# Tuning a nanobody against a Streptomyces RICIN domain protein

The target is a RICIN domain-containing protein from Streptomyces, possibly just one domain of it: MRTSMVAVLLGLSLAGAVATPATGASAPIVPTNLTKLLNVNSDKCADVEAWSLENGAAVHQWSCRHDNAKNQQWTFARSKSDPRYWNVVNFNSTKCLDIEGPSYADGAKVHQWECYGGASQDWSVENVGGGTDEFKLVNRYSGKCMDVEGASKDDGARIHQWTCRDVNNGNQRWKFYTD

The starting binder is a 126-residue nanobody (VHH): EVQLVESGGGLVQAGDSLRLSCTASGRTSSIKFAAWFRQAPGKEREFVSVIMKITGVADYADSVRGRFSISADSAKNTVYLQMNSLKPEDTAVYYCAVVTVLKGETPDDPERYDHWGQGTQVTVSS

Co-folded model of the target and the binder:
């Protein structure tokens, strides 16, 4: 049985074939190389707006580029403050994926900011169930998911945080993607 | 304020391996990227490989991908380029470079790099 579930149950990831659901799959292995982050709903990539190098620059979705566009290339490093989490670092700007504020609110902007070790820059890669290559990115500070606003399929659509959902069209689900 | 010294170049035969080293001194804590570039006679300087300091993740020019490997030893302030399966086309002066202040170009653009080593010659005979 393959289920898109919130990571709340991750401690049960693999008991095997008893009366529990047959769950064998865990969250995808986090890559050790450059990766794009593909949105399952739109087939578009997380992208630092306008190739910005600045703190506070928006992360939005944009058509995935297949050239040398490093503003859509991300690297994952274990958080120094808590190795259960990852810093998600833009390869062009060297800045961390972060929540503006930081904030607990639905709709708070996802942006980039100089990596400083705060919990708003710590993300977990969460299993969506069912053995897929799909995952949610859950912010340590807020407990909320990286989410494309309005489930938009458009270039330039805002990425923000939102309460994690089990029933969705894939706008909170992501894949690692390389050419 | 950052000084870079390359070493490890030399004359080798096609198919051989070489390992280049680049040791940084000075304000090394400000380094964000370290890279290797090369320049063959009569050609423009071209990107070879880059490593991001904060994550240790690397990228490569297509012409060397799978043959060359960049790595870093932060305790020694040293970046390495392991060059395997060398070809005559790899003959060049190899330069180490770093970024300490980010500028608007991509990590494979030489204009982004604000400190450069003196270069080390690699010659691959056929």
């Amino acid at each position: 049985m393959r289920t898109s579930m919130v990571a709340v149950l991750l401690g049960l990831s693999l008991a095997g074939a008893v009366a529990t659901p047959a769950t064998g799959a865990s969250a995808p292995i986090v890559p050790t190389n450059l990766t794009k982050l593909l949105n399952v709903n739109s087939d578009k990539c997380a992208d630092v707006e306008a190739w910005s190098l600045e703190n506070g620059a928006a992360v939005h979705q944009w058509s995935c580029r297949h050239d040398n566009a490093k503003n859509q290339q991300w690297t994952f490093a274990r958080s120094k403050s808590d190795p259960r989490y990852w810093n998600v670092v833009n390869f062009n700007s060297t800045k961390c994926l972060d929540i503006e504020g930081p904030s607990y609110a639905d709709g708070a902007k996802v942006h980039q900011w100089e990596c400083y070790g705060g919990a708003s820059q710590d993300w977990s890669v969460e299993n969506v169930g069912g053995g897929t290559d799909e995952f949610k990115l859950v912010n340590r500070y807020s407990g909320k998911c990286m989410d494309v606003e309005g489930a938009s399929k458009d270039d330039g659509a805002r990425i923000h945080q939102w309460t994690c959902r089990d029933v969705n069209n894939g706008n909170q689900r992501w894949k690692f993607y390389t050419d | 304020e950052v000084q870079l010294v390359e070493s490890g170049g030399g004359l080798v035969q096609a198919g051989d391996s070489l390992r280049l080293s680049c040791t940084a001194s000075g304000r090394t804590s400000s380094i964000k990227f370290a890279a290797w570039f090369r320049q063959a006679p009569g050609k423009e300087r071209e990107f070879v490989s880059v490593i991001m300091k904060i994550t240790g993740v690397a990228d490569y020019a297509d012409s060397v991908r799978g043959r060359f490997s960049i790595s870093a030893d932060s305790a020694k302030n040293t970046v390495y380029l392991q060059m395997n399966s060398l070809k005559p086309e790899d003959t060049a002066v190899y330069y180490c470079a770093v970024v300490t202040v980010l500028k608007g170009e991509t990590p494979d653009d030489p204009e982004r790099y604000d400190h450069w080593g003196q270069g080390t010659q690699v010659t691959v005979s056929s």

The site combines the target's strand residues T75, A77, V89, N90, T94 and K95 with its loop residues T32, N33, L34, W51, L53, N68, K70, F91, N92, S93 and C115. All three of the nanobody's CDR loops reach it. Numbering runs sequentially along each chain, without an antibody scheme.

Every structure and binding effect here is a model prediction, and experiments might show something different. A script picks the binder mutations, and each round builds on the best design so far.

## Round 1: F33H+M52W

The binder's F33, in CDR1, and M52, in CDR2, both rest against the target's F91 and T94, and M52 also reaches V89. My guess, from the predictions, is that F33H+M52W greatly weakens binding.

No reliable pose emerges, so the starting design stays. A more polar ring and a much bulkier side chain may disturb the same greasy patch, though their effects can't be separated.

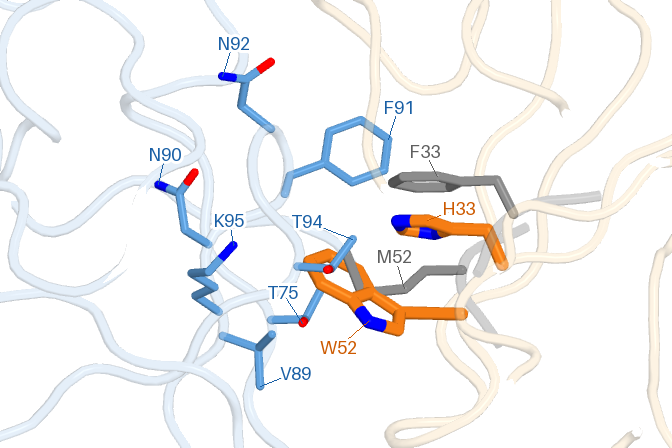
F33H+M52W near the target's V89, F91 and T94, with old side chains gray, new ones orange and target residues blue. Here and below, any dashes link polar atoms that lie close in one sampled model; the text follows the consensus of the predictions, so the two can differ.

## Round 2: E105R

E105, in CDR3, only grazes the target's N92. Against the starting design, E105R likely ties on predicted binding.

The arginine lies against the target's W51 and hydrogen bonds to N92 through its backbone, while the binder's T55 loses touch with A77. The extra contacts bring no clear benefit, and the mutation is dropped.

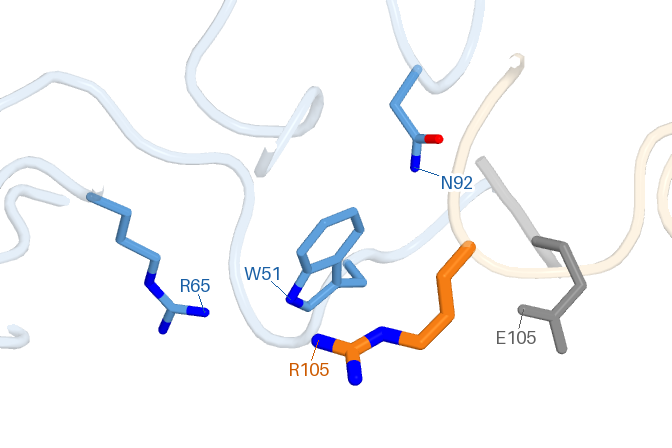
E105R with the target's W51, R65 and N92.

## Round 3: F33I+D59Q+R112Y

F33 sits on the target's F91 and T94. D59, in CDR2, touches L34 and F91 and forms a salt bridge with K70, while R112, in CDR3, hydrogen bonds to N92's backbone. It would seem that F33I+D59Q+R112Y leaves predicted affinity far lower.

The model cannot place this variant confidently, and it is discarded. Losing the ring, the salt bridge or the arginine could each contribute.

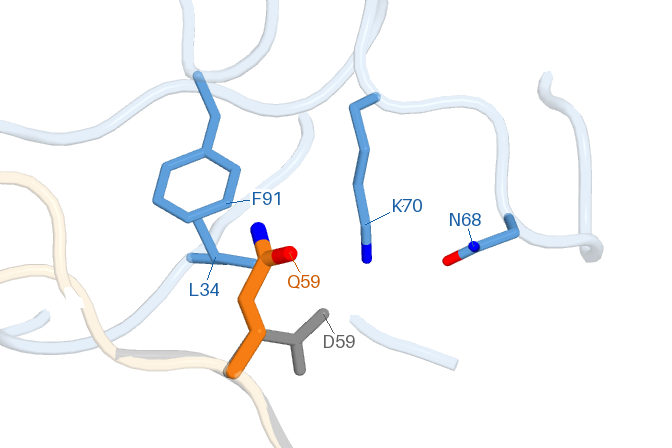
D59Q near the target's L34, N68, K70 and F91, with the variant laid onto the earlier pose.

## Round 4: D59R

This time the binder's D59, partner of the target's K70, changes alone. Introducing D59R is predicted to lower binding.

The arginine keeps contact with F91 and hydrogen bonds to the target's N68 and Q73, but it puts a positive charge beside K70. Trading attraction for repulsion probably outweighs those new bonds. The aspartate stays.

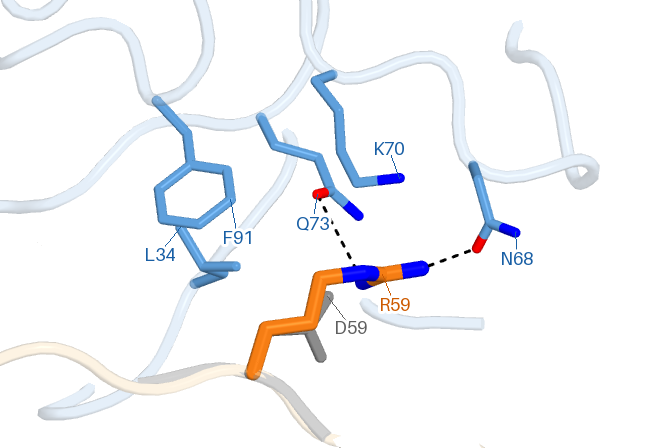
D59R among the target's L34, N68, K70, Q73 and F91.

## Round 5: I54L+K103R+T106S

I54, in CDR2, touches the target's C115. In CDR3, K103 skims L53 and T106 leans on W51. My guess, going by the model, is that I54L+K103R+T106S strengthens binding.

L54 reaches the target's V89 as well as C115, and the binder's R112 gains packing and a further hydrogen bond with N92. R103 still only skims L53, and S106 gives up W51. Leucine may fit the nonpolar surface better, but no mutation is isolated. All three carry forward as the best design so far.

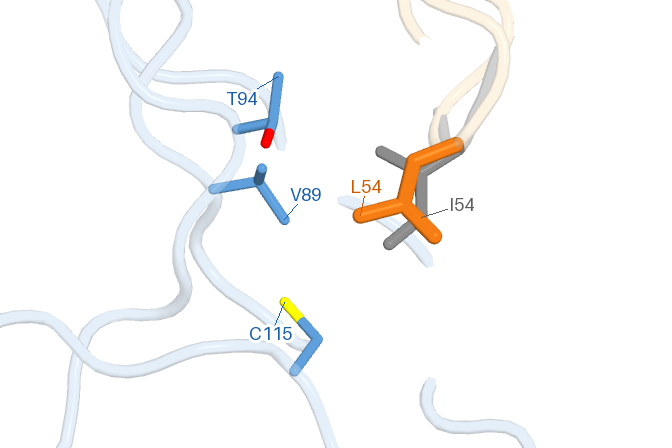
I54L beside the target's V89, T94 and C115.

## Round 6: F33A+L102M+D108Y

F33 contacts the target's F91 and T94. In CDR3, L102 rests on S93 and T94, and D108 now only brushes N68. Against the best design so far, F33A+L102M+D108Y likely loses on predicted binding.

M102 adds the target's L53, and Y108 hydrogen bonds to K70 and lies against both K70 and F91. However, A33 has no lasting contact, and the binder's D59 loses its salt bridge. Those central losses may outweigh the gains, and the set is dropped.

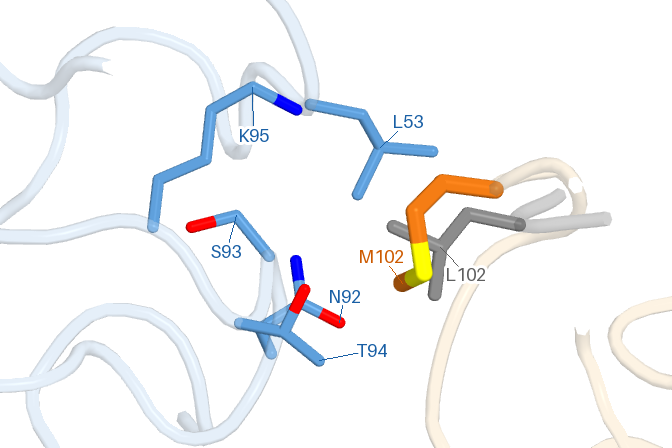
L102M with the target's L53, N92, S93, T94 and K95.

## Round 7: T55V+V57F+G104L

In CDR2, T55 hydrogen bonds to the target's T75 and touches V89, while V57 nestles against N33, L34 and T75. G104, in CDR3, hardly meets L53. It would seem that T55V+V57F+G104L leaves modelled affinity much lower.

There is no dependable pose, and nothing is kept. Phenylalanine may be too large for valine's space, or replacing glycine may strain CDR3.

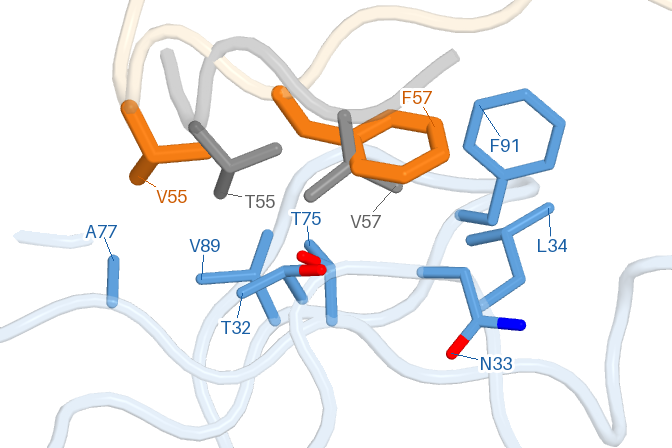
T55V+V57F near the target's N33, L34, T75, A77 and V89.

## Round 8: D59W+R103W+R112E

D59 pairs with the target's K70, R103 grazes L53, and R112 holds N92 through hydrogen bonds and packing. Introducing D59W+R103W+R112E is expected to lower binding sharply.

This variant finds no convincing placement and is set aside. It removes the salt bridge and reverses the charge facing N92, so either change could matter, as could the added bulk.

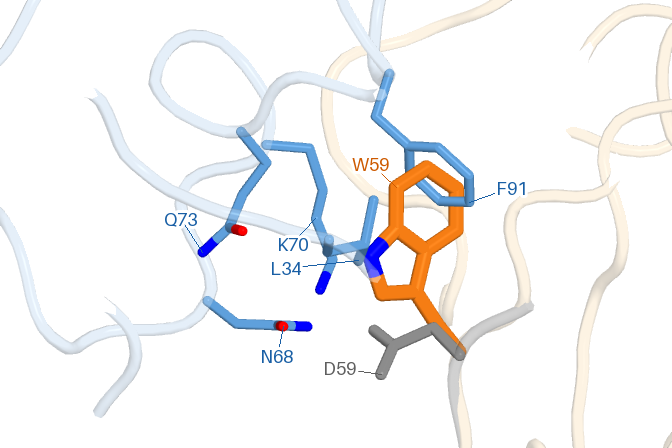
D59W near the target's L34, K70 and F91, with the variant laid onto the earlier pose.

## Round 9: V101R

V101, in CDR3, has no persistent contact with the target. My guess, from the computed result, is that V101R leaves binding about unchanged.

The arginine finds no partner either, which probably explains the tie. The mutation is not kept.

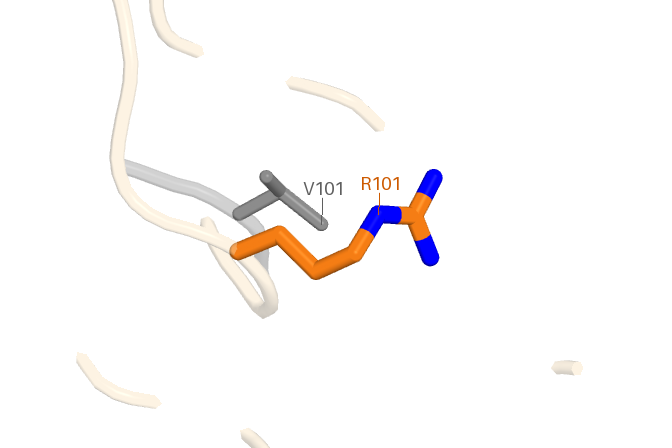
V101R, with no target residue close enough to draw.

## Round 10: F33L+T55A

F33 lies on the target's F91 and T94, and T55 supplies the hydrogen bond to T75. Against the best design so far, F33L+T55A likely ties on predicted binding.

L33 keeps only T94, and A55 scarcely reaches T75 and A77. Meanwhile the binder's V57 picks up F91, M52 picks up T75, and K32 forms a salt bridge with the target's E114. These may compensate, and neither the ring nor the hydrogen bond looks indispensable. The pair is not adopted.

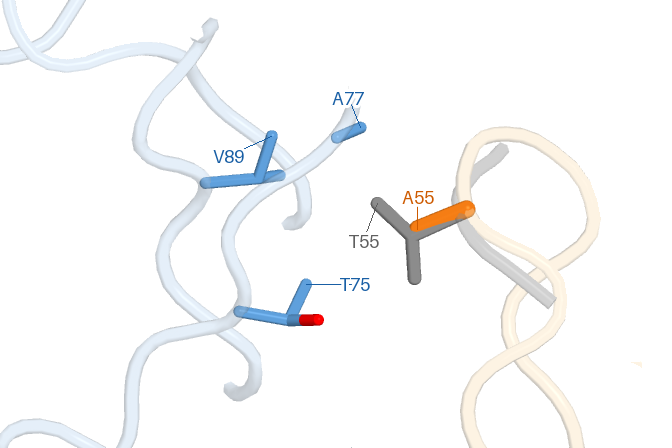
T55A beside the target's T75, A77 and V89.

## Round 11: F33L+V50W

F33 and the CDR2 residue V50 both press against the target's F91. It would seem that F33L+V50W leaves predicted affinity far lower.

No trustworthy pose appears, and the pair is dropped. Since F33L was tolerated in round 10, suspicion falls on tryptophan crowding F91, although V50W is not tested alone.

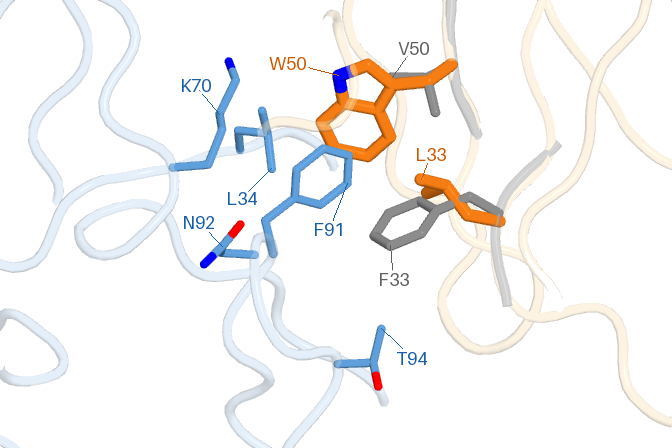
F33L+V50W near the target's K70, F91 and T94, with the variant laid onto the earlier pose.

## Round 12: L54Y+V57N+D59Q

Along CDR2, L54 touches the target's V89 and C115, V57 meets N33, L34 and T75, and D59 pairs with K70. Introducing L54Y+V57N+D59Q is predicted to cut binding heavily.

The model settles on no clear complex, so none of these stays. Making two nonpolar contacts more polar while removing a salt bridge plausibly costs too much.

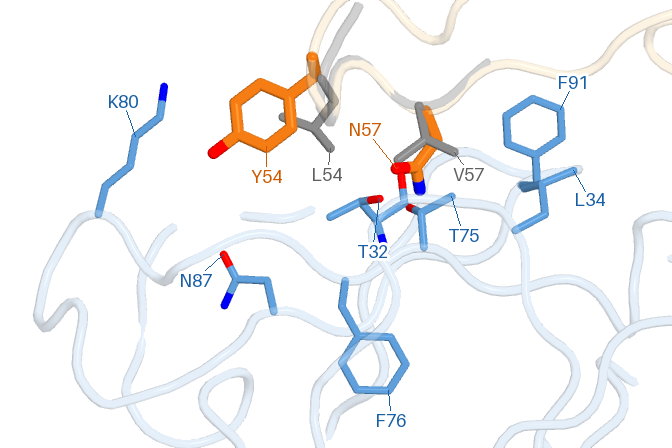
L54Y+V57N near the target's L34, T75, N87 and F91, with the variant laid onto the earlier pose.

## Round 13: F33Y+D108S

F33 rests on the target's F91 and T94, while D108 just brushes N68. My guess, based on the modelling, is that F33Y+D108S leaves binding roughly unchanged.

Y33 preserves the ring's packing and adds hydrogen bonds to the backbone of F91 and N92. S108 makes no regular contact. The new bonds may merely replace bonds to water, and the pair is left behind.

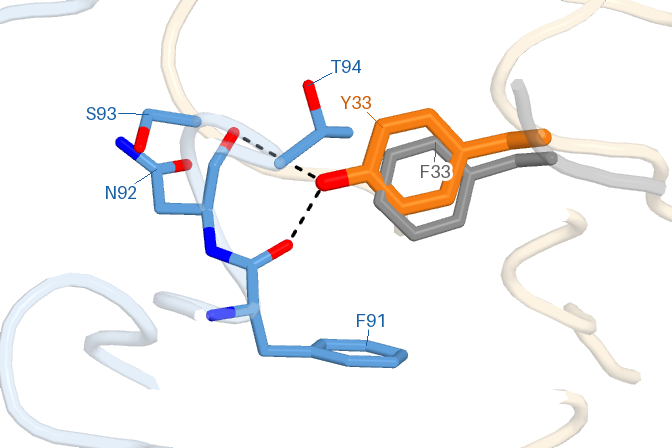
F33Y with the target's F91, N92, S93 and T94.

## Round 14: S30G

S30, in CDR1, makes no consistent contact with the target. Against the best design so far, S30G likely ties on computed binding.

Glycine makes none either, so the position probably matters little to the interface. The serine stays.

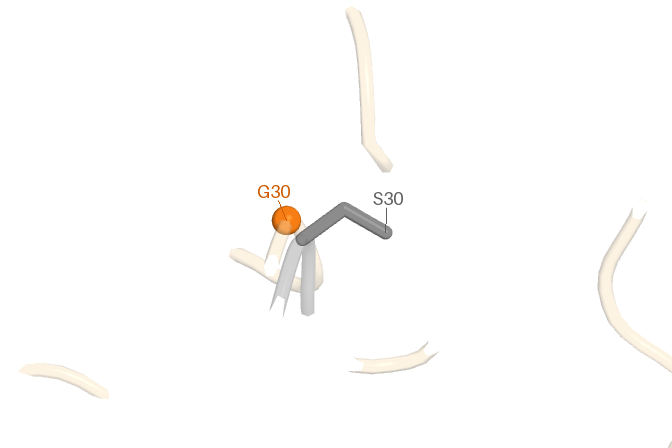
S30G, with no target residue near enough to show.

## Round 15: D108L

The binder's D108 has only its glancing contact with the target's N68. It would seem that D108L leaves predicted affinity higher.

Leucine settles against the target's K70, though the binder loses some packing on W51, N92 and T94. Lysine has a long hydrocarbon stem, which leucine may cover while D59 handles the charge. Tyrosine also reached K70 in round 6, but other mutations cloud that comparison. D108L joins the best design so far.

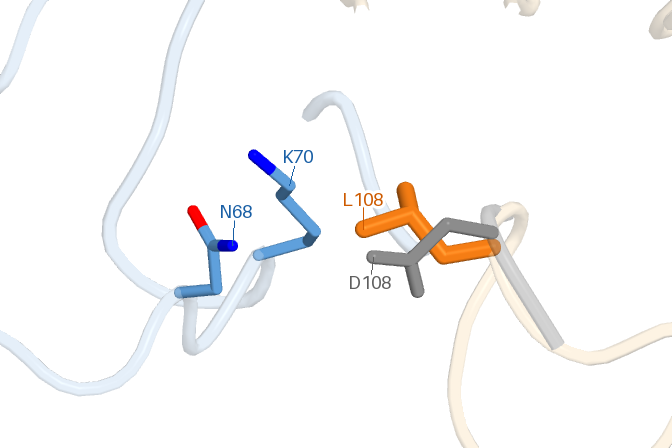
D108L beside the target's N68 and K70.

## Round 16: E105R+P110E

In CDR3, E105 lightly touches the target's W51 and N92, and P110 has no stable contact. Introducing E105R+P110E is expected to raise binding.

R105 lies against W51, an aromatic surface that suits arginine's flat, charged tip. E110 stays clear of the target. E105R alone tied in round 2, so the gain may depend on P110E or on the intervening mutations, and the contacts don't settle which. Both are kept.

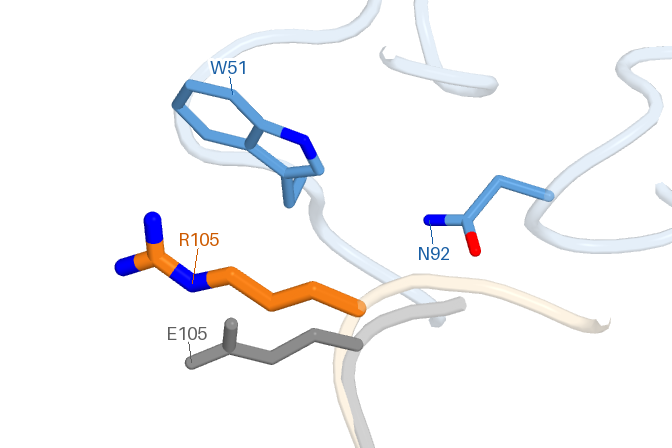
E105R with the target's W51 and N92.

## What this target wants

The best design overall carries I54L+K103R+E105R+T106S+D108L+P110E. Its modelled interface is confident, and its predicted binding is far better than the start's.

Its sequence is: EVQLVESGGGLVQAGDSLRLSCTASGRTSSIKFAAWFRQAPGKEREFVSVIMKLTGVADYADSVRGRFSISADSAKNTVYLQMNSLKPEDTAVYYCAVVTVLRGRSPLDEERYDHWGQGTQVTVSS

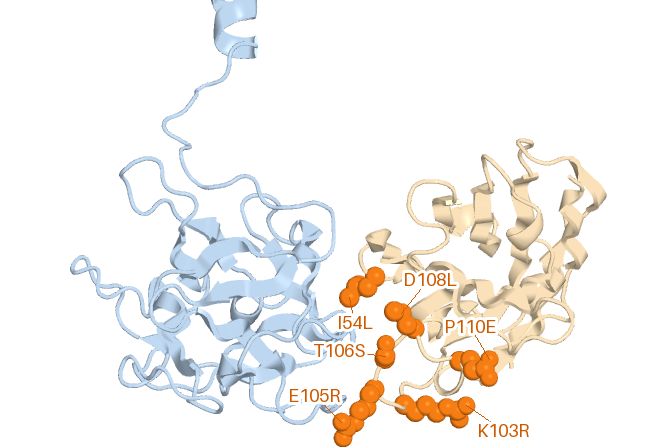
The whole final complex, with the target pale blue, the binder pale orange and side chains that differ from the start as orange spheres.

The predictions favor a snug, mostly nonpolar cover over the target's L34, V89, F91 and T94, built from the binder's F33, V50, M52, L54 and V57. Position 33 appears to accept tyrosine or leucine too, and T55's hydrogen bond to T75 seems optional.

Around the target's K70, they favor aspartate at binder position 59 for the charge, with P107 and L108 packed alongside. At the edges, the binder's R112 hydrogen bonds to N92, R105 rests on W51 and L102 touches S93.

The clearest thing to avoid is a positive charge at binder position 59, and every variant that replaces this aspartate fares worse. Large aromatics at 50, 52, 54 or 57 also look risky, though they appear only in combinations. The tested changes at 30 and 101, which make no steady target contact, offer no predicted gain.